Interviewer: The target is a bacterial isopentenyl-diphosphate Delta-isomerase: MDEVILVDAADNAVGAAEKHAAHAAGLLHRAFSVIVLDSAGRMLLQQRARHKYHSGGLWSNTCCSHPRPGEGTEAAAHRRLVEEMGFDCALERVHGFVYRAEVGNDLIEHEYDHVFVGRCDALPRCDPLEVEAWRWIDPHSLMRLVARRPDLFTYWFRRCLVERPQLLAPGTGPG

The starting design is a 64-residue minibinder: MMTERDREIERRILEYFAVQFEFVEEELKERGEDSPEGLAAMRARLEAAKNEMRRRFHEWLARR

Folding the sequences together gives this model.
Amino acid sequence: MDEVILVDAADNAVGAAEKHAAHAAGLLHRAFSVIVLDSAGRMLLQQRARHKYHSGGLWSNTCCSHPRPGEGTEAAAHRRLVEEMGFDCALERVHGFVYRAEVGNDLIEHEYDHVFVGRCDALPRCDPLEVEAWRWIDPHSLMRLVARRPDLFTYWFRRCLVERPQLLAPGTGPG
Amino acid sequence: MMTERDREIERRILEYFAVQFEFVEEELKERGEDSPEGLAAMRARLEAAKNEMRRRFHEWLARR
Repeated sequence: MDEVILVDAADNAVGAAEKHAAHAAGLLHRAFSVIVLDSAGRMLLQQRARHKYHSGGLWSNTCCSHPRPGEGTEAAAHRRLVEEMGFDCALERVHGFVYRAEVGNDLIEHEYDHVFVGRCDALPRCDPLEVEAWRWIDPHSLMRLVARRPDLFTYWFRRCLVERPQLLAPGTGPG
Repeated sequence: MMTERDREIERRILEYFAVQFEFVEEELKERGEDSPEGLAAMRARLEAAKNEMRRRFHEWLARR
């Protein structure tokens, strides 16, 4: 049974619900997004498997999912990164935001999304049940393509890039 | 004879390469390699890869 943590707008846990039911009712729940950058500053993208119940076949950040009830959000980010992409790396939480979007099939994505950044030159070994394809792309090329072809990318990925473009800036930290 | 699943696989191959061209075009622009000659050369390489993948897929179908 896949359950998600229900939250208020301040990210306080207020309950749990089965994942599909939460999306059907538009319940606000905790989520995370992982963005992995390589040593050249390129971002690792995934193409979602086509059978996913929403946004299948669209391109997105490295990994996104939900912590389970009782699971820490960073621990869930590491777990899902390994499960979906076949690798792990150090992660730093850098941002959080709430979004709501209607995503088809009468489903609503309503999430408090925790954004994690990892820096790693990994070679993904994806689970084909979750991920159809992957690639690296430099941030300038990515932003131009997102602007020209937003239909290729998930809504939450486009929101994250607009709200935090500094996540794409190479070498902004110490060292 | 192609089943509906076989036709879906071929559509996925075509769609994959169409999207890969979009990514590569932006990468060429970023590197200043997007002259008409540069774009044509890259398109030719992607078309060749697409056609090779389709050829291997059709050979696999013929052997089953």

Where do they meet?

Designer: The binder's first helix lies across a hydrophobic patch formed by target Leu45, Trp59, Ile137, Leu145, Leu152 and Phe153. Binder Val19 and Phe23 rest on this patch, while glutamates along the helix reach target Arg50, Arg135, Arg144, Arg148 and Arg149. All structures and binding effects here are computed, not measured, and may be mistaken.

Interviewer: What happens with E22R+E26Y+E27D?

Designer: This mutant is expected to hurt binding. Binder Glu22 originally forms salt bridges with target Arg148 and Arg149, Glu26 with target Arg144 and Arg148, and Glu27 with target Arg135. The mutant cannot be placed reliably. Removing acids and adding an arginine beside this positive surface probably costs attraction, though no edit can be blamed individually.

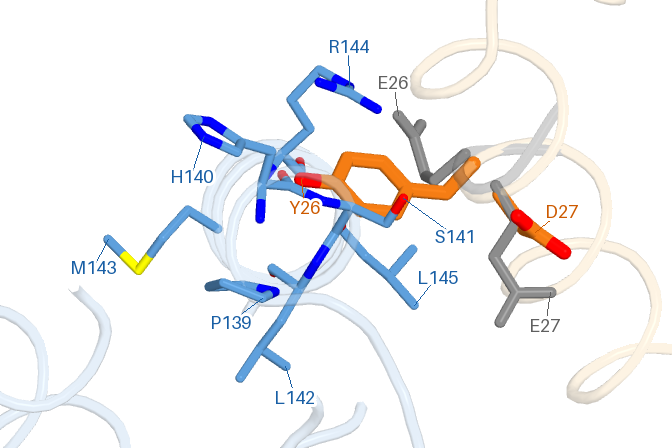
E27D and E26Y are overlaid on the earlier pose near target Ser141, Arg144 and Leu145, with old side chains gray, new ones orange and target residues blue. Each close-up shows one of several predicted models, with close polar atoms joined by dashes; the text counts only contacts that most of the models share.

Interviewer: How about R64Q?

Designer: It is expected to help, and it joins the best design so far. Neither arginine nor glutamine at the binder's tail holds a steady contact, and binder Glu27 loses a backbone hydrogen bond with target Ser141. The contacts don't explain the gain.

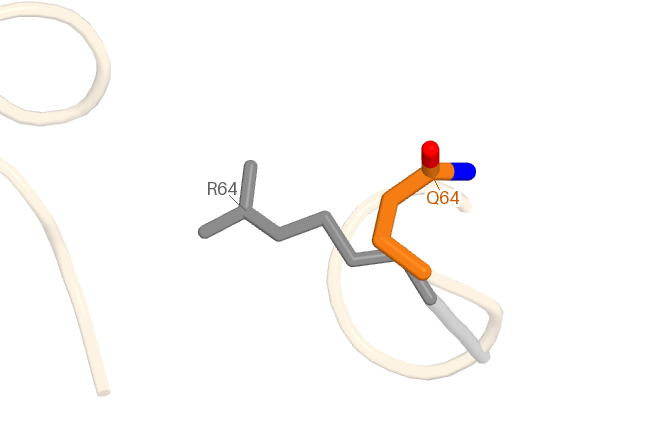
R64Q is shown with no target residue close enough to draw.

Interviewer: What does E22D do?

Designer: The prediction is that it hurts. Binder Glu22 lies against target Leu145 while pairing with Arg148 and Arg149, and with aspartate there is no dependable pose. Aspartate keeps the charge but is a carbon shorter, which suggests that reach matters here.

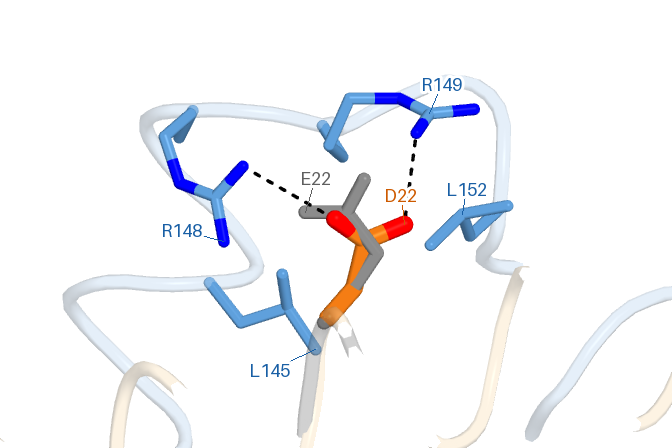
E22D appears beside target Leu145, Arg148, Arg149 and Leu152.

Interviewer: And E15R+Q20S+E22M?

Designer: Together they are expected to hurt badly. They replace binder Glu15, which pairs with target Arg50, binder Gln20, which hydrogen-bonds to target Arg135, and binder Glu22 with its salt bridges. The mutant's placement is uncertain. Plausibly arginine is repelled, serine falls short and methionine lacks the charge, but their effects can't be separated.

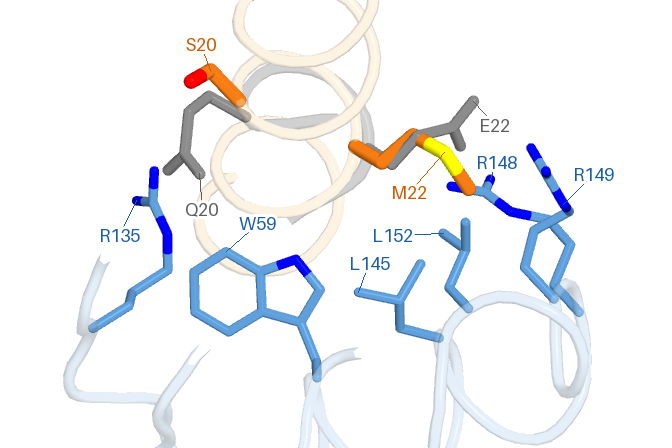
E22M and Q20S are shown with target Trp59, Arg135, Leu145, Arg148 and Arg149.

Interviewer: What comes of E30R?

Designer: Predicted binding is hurt severely. Binder Glu30, late in the first helix, touches and hydrogen-bonds to target His140 and pairs with Arg144. With arginine, no convincing pose emerges. Repulsion from target Arg144 may outweigh any attraction to nearby target Asp138.

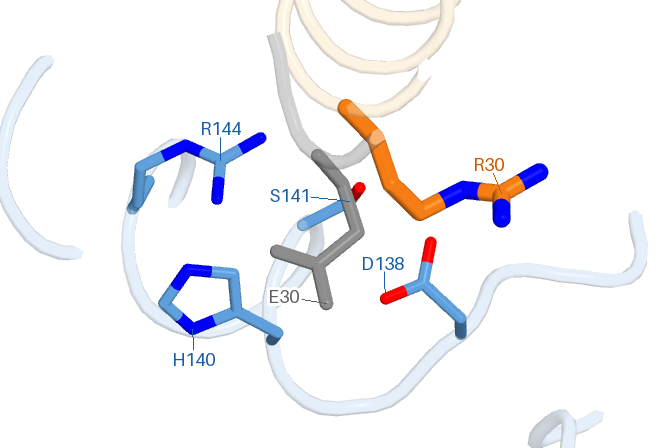
E30R is drawn among target Asp138, His140, Ser141 and Arg144.

Interviewer: How does V24E+A62G fare?

Designer: The pair is expected to help, and both edits carry forward. Binder residue 24 only grazes target Arg135, as valine or glutamate, and residue 62 in the binder's second helix has no lasting contact either way. An acid near that arginine could add attraction, but this mutant doesn't isolate it.

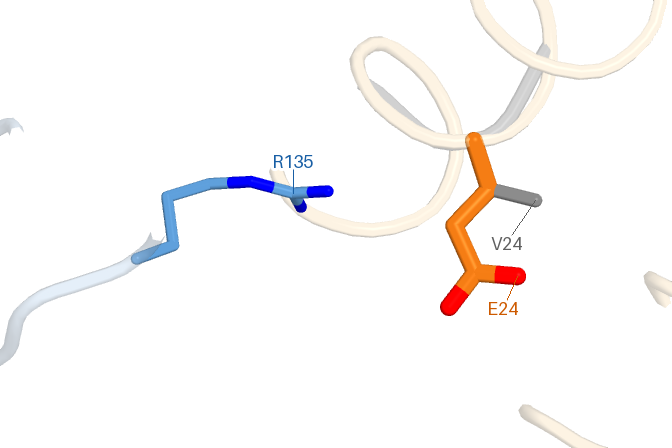
V24E is shown near target Arg135.

Interviewer: What about Y16H+E26K+K29I?

Designer: That combination is expected to hurt. The binder takes a different pose, with its residue 16 leaving target Trp59 and Ala133 for Leu129. Binder Lys26 keeps none of the glutamate's contacts, including the bridges to target Arg144 and Arg148. Binder Ile29 makes no steady contact, and any relief from removing a lysine near target Arg148 is apparently outweighed.

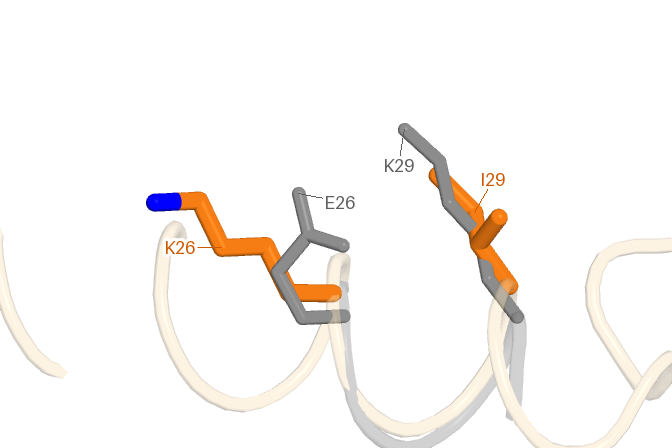
E26K and K29I are shown with the old binder overlaid on the new pose and no target residue in drawing range.

Interviewer: What is the outlook for E30A?

Designer: It is expected to hurt a great deal. Alanine merely brushes target Ser141, giving up the packing against His140 and the salt bridge to Arg144. Since a neutral replacement also fares poorly, the glutamate itself seems valuable, and repulsion is probably not the whole explanation for E30R.

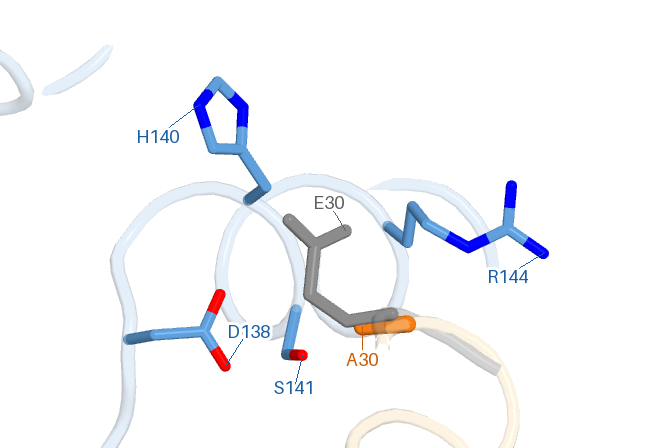
E30A appears with target Asp138, His140, Ser141 and Arg144.

Interviewer: And E24R?

Designer: This edit is expected to hurt sharply. Binder Glu24 only skims target Arg135, yet with arginine the binder has no reliable placement. Both valine and glutamate are accommodated here, so the likely trouble is a long, positive side chain facing another arginine.

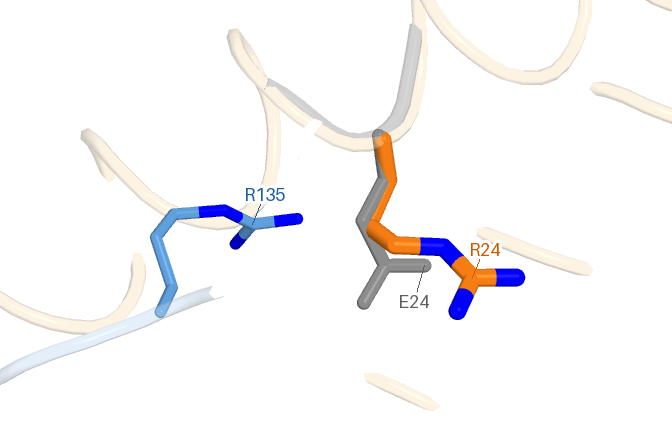
E24R is drawn next to target Arg135.

Interviewer: What happens with Q64R?

Designer: Little change is expected, so Gln64 stays. Neither residue at the binder's end engages the target steadily. This reverses the earlier R64Q at no clear cost, which casts doubt on how much glutamine itself contributes.

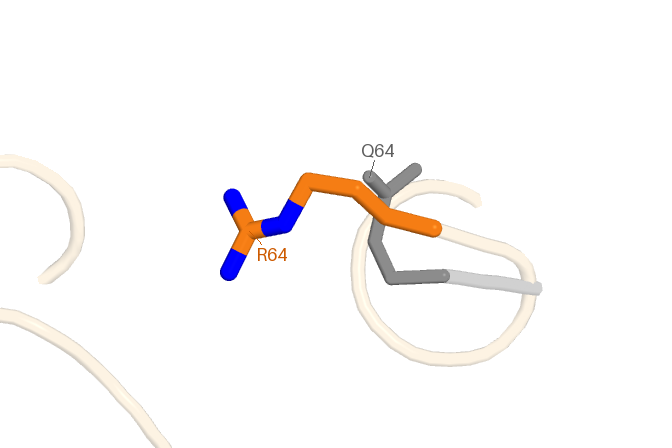
Q64R is shown without target residues, none being near enough.

Interviewer: How about W60H?

Designer: It is expected to help, and the mutant becomes the best design so far. Histidine is smaller and more polar than tryptophan, but at this stage neither makes a stable target contact from the binder's second helix. The interface offers no direct explanation.

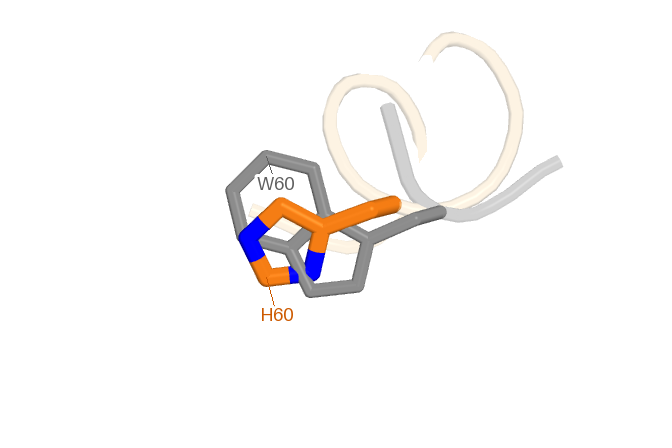
W60H appears with no target residue within drawing distance.

Interviewer: What does Y16F do?

Designer: Predicted binding stays about level, and Tyr16 is retained. Either ring rests against target Ala133, so the hydroxyl looks dispensable. Elsewhere, binder Glu26 stops packing against target Arg144, and binder Lys29 is no longer close to target Arg148.

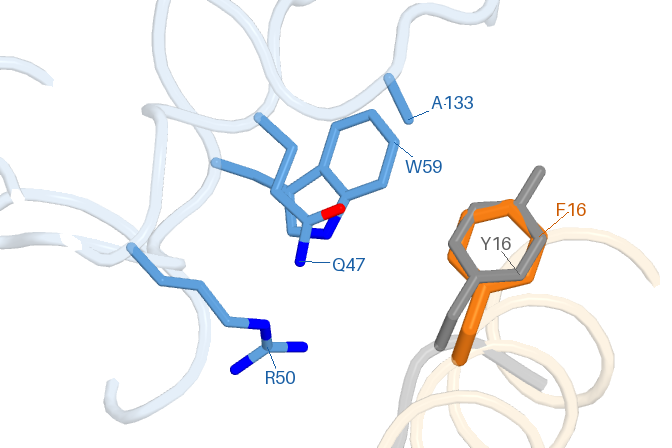
Y16F is shown with target Gln47, Arg50, Trp59 and Ala133.

Interviewer: And E22Q?

Designer: It is expected to hurt greatly. Glutamine has nearly glutamate's shape but cannot form salt bridges with target Arg148 and Arg149, and the pose becomes uncertain. Taken with E22D, this suggests that binder position 22 needs charge and length together.

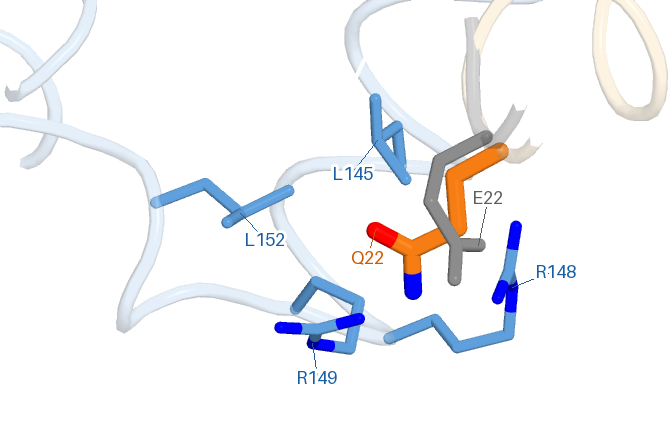
E22Q is overlaid on the earlier pose beside target Leu145, Arg148, Arg149 and Leu152.

Interviewer: What comes of F21L+A44R+N51P?

Designer: These edits are expected to help, and all are kept. Binder position 21 is in the first helix and the others are in the second, none with steady target contact before or after. However, binder Glu24 gains a salt bridge to target Arg135, and binder Glu27 now touches target Ile137 and hydrogen-bonds to the backbone of Asp138. Binder Glu26 loses its packing against target Arg144, and binder Lys29 its proximity to target Arg148. Proline tends to disturb helices, so a shift in binder shape is conceivable, but no single edit earns the credit.

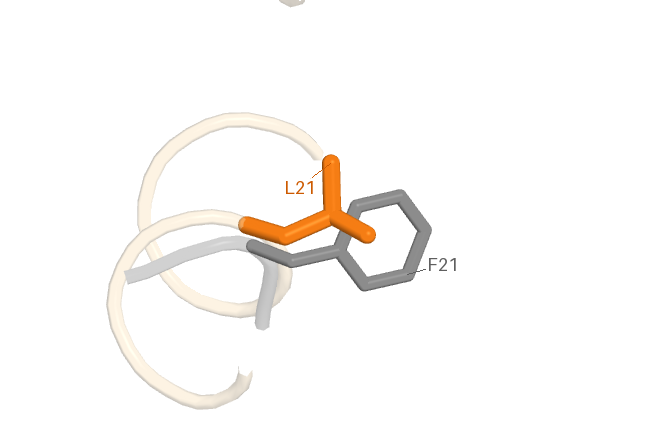
F21L is shown with no target residue near enough to include.

Interviewer: How does F23W+E26R fare?

Designer: The expectation is that it hurts heavily. Binder Phe23 nestles among target Leu45, Trp59, Arg135, Ile137, Leu145 and Phe153, while binder Glu26 pairs with target Arg144 and Arg148. The mutant has no trustworthy pose. Tryptophan may be too bulky, arginine may be repelled, or both.

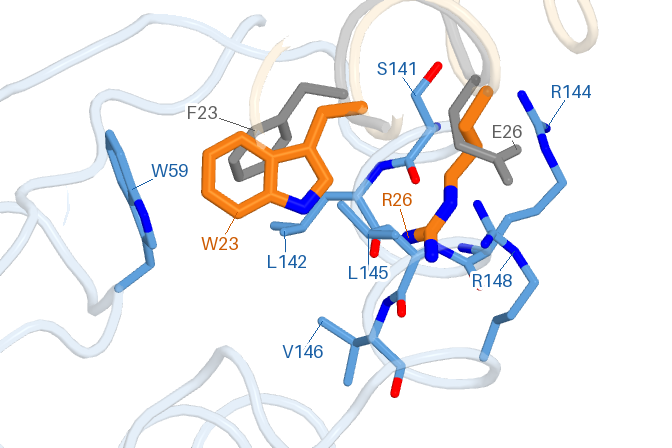
F23W and E26R are overlaid on the earlier pose near target Trp59, Arg144, Leu145 and Arg148.

Interviewer: What about R12A+E30A+L61F?

Designer: This mutant is expected to hurt substantially. The pose changes, and binder residue 12 trades target Arg50 and a salt bridge with Glu132 for contact with Arg144. Binder residue 30 loses target His140 and Arg144, and binder residue 61 has no steady contact in either form. E30A was damaging alone, so it may account for much of the loss.

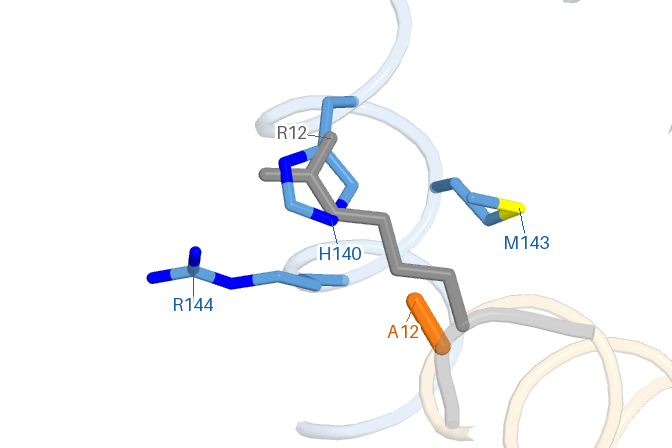
R12A is shown near target His140, Met143 and Arg144, with the old binder overlaid on the new pose.

Interviewer: And I13F?

Designer: It is expected to help, and it is carried forward. Neither side chain at this first-helix position holds on to the target. Yet binder His60 now lies against target Cys126 and hydrogen-bonds to the backbone of Val131. Meanwhile, binder Glu27 loses its hydrogen bond to target Asp138, and binder Lys29 is again near target Arg148. The larger ring may act indirectly, by adjusting how the second helix sits.

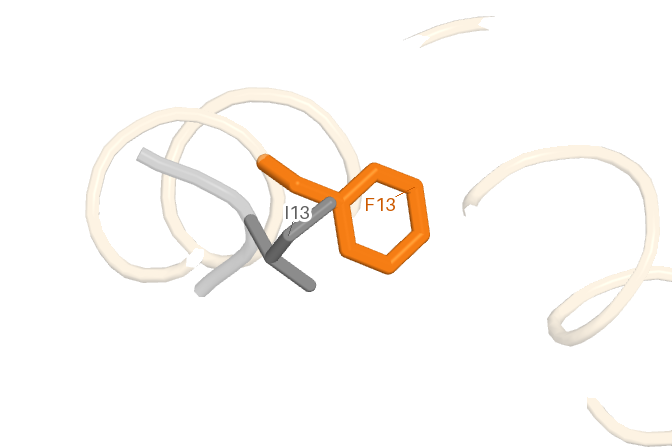
I13F appears with no target residue close enough to show.

Interviewer: Which design is best overall?

Designer: The one carrying I13F+F21L+V24E+A44R+N51P+W60H+A62G+R64Q: MMTERDREIERRFLEYFAVQLEFEEEELKERGEDSPEGLAAMRRRLEAAKPEMRRRFHEHLGRQ

It is predicted to bind far better than the starting design, with a confidently modelled interface.

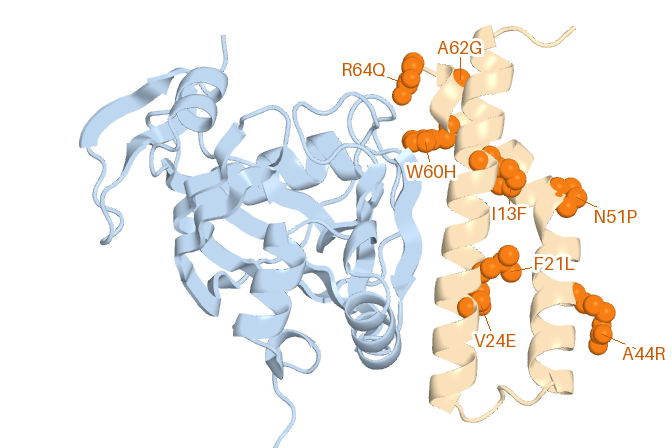
The whole final complex is shown with the target pale blue, the binder pale orange and side chains that differ from the start as orange spheres.

Interviewer: So what does this target want from a binder?

Designer: The predictions favor a helix with a hydrophobic centre and acidic flanks. Binder Val19 and Phe23 cover the patch around target Trp59, and either tyrosine or phenylalanine suits binder position 16. The clearest preferences are for glutamate at binder position 22, reaching target Arg148 and Arg149, and at position 30, beside target His140, although its bridge to Arg144 is absent from the final model. Binder Glu15, Glu24, Glu26 and Glu27 also pair with target arginines, and binder Gln20 hydrogen-bonds to target Arg135, but their individual worth is less certain.

In the final model, binder Phe57, His60, Leu61, Arg63 and Gln64 add contacts along the target stretch from Cys126 to Glu132. The gains come from edits at or beyond the edge of the original interface, with its centre left intact. The predictions disfavor shortening or neutralizing binder Glu22, trimming Glu30 to alanine, and placing positive charge at binder positions 24 and 30, and probably at 22 and 26 too.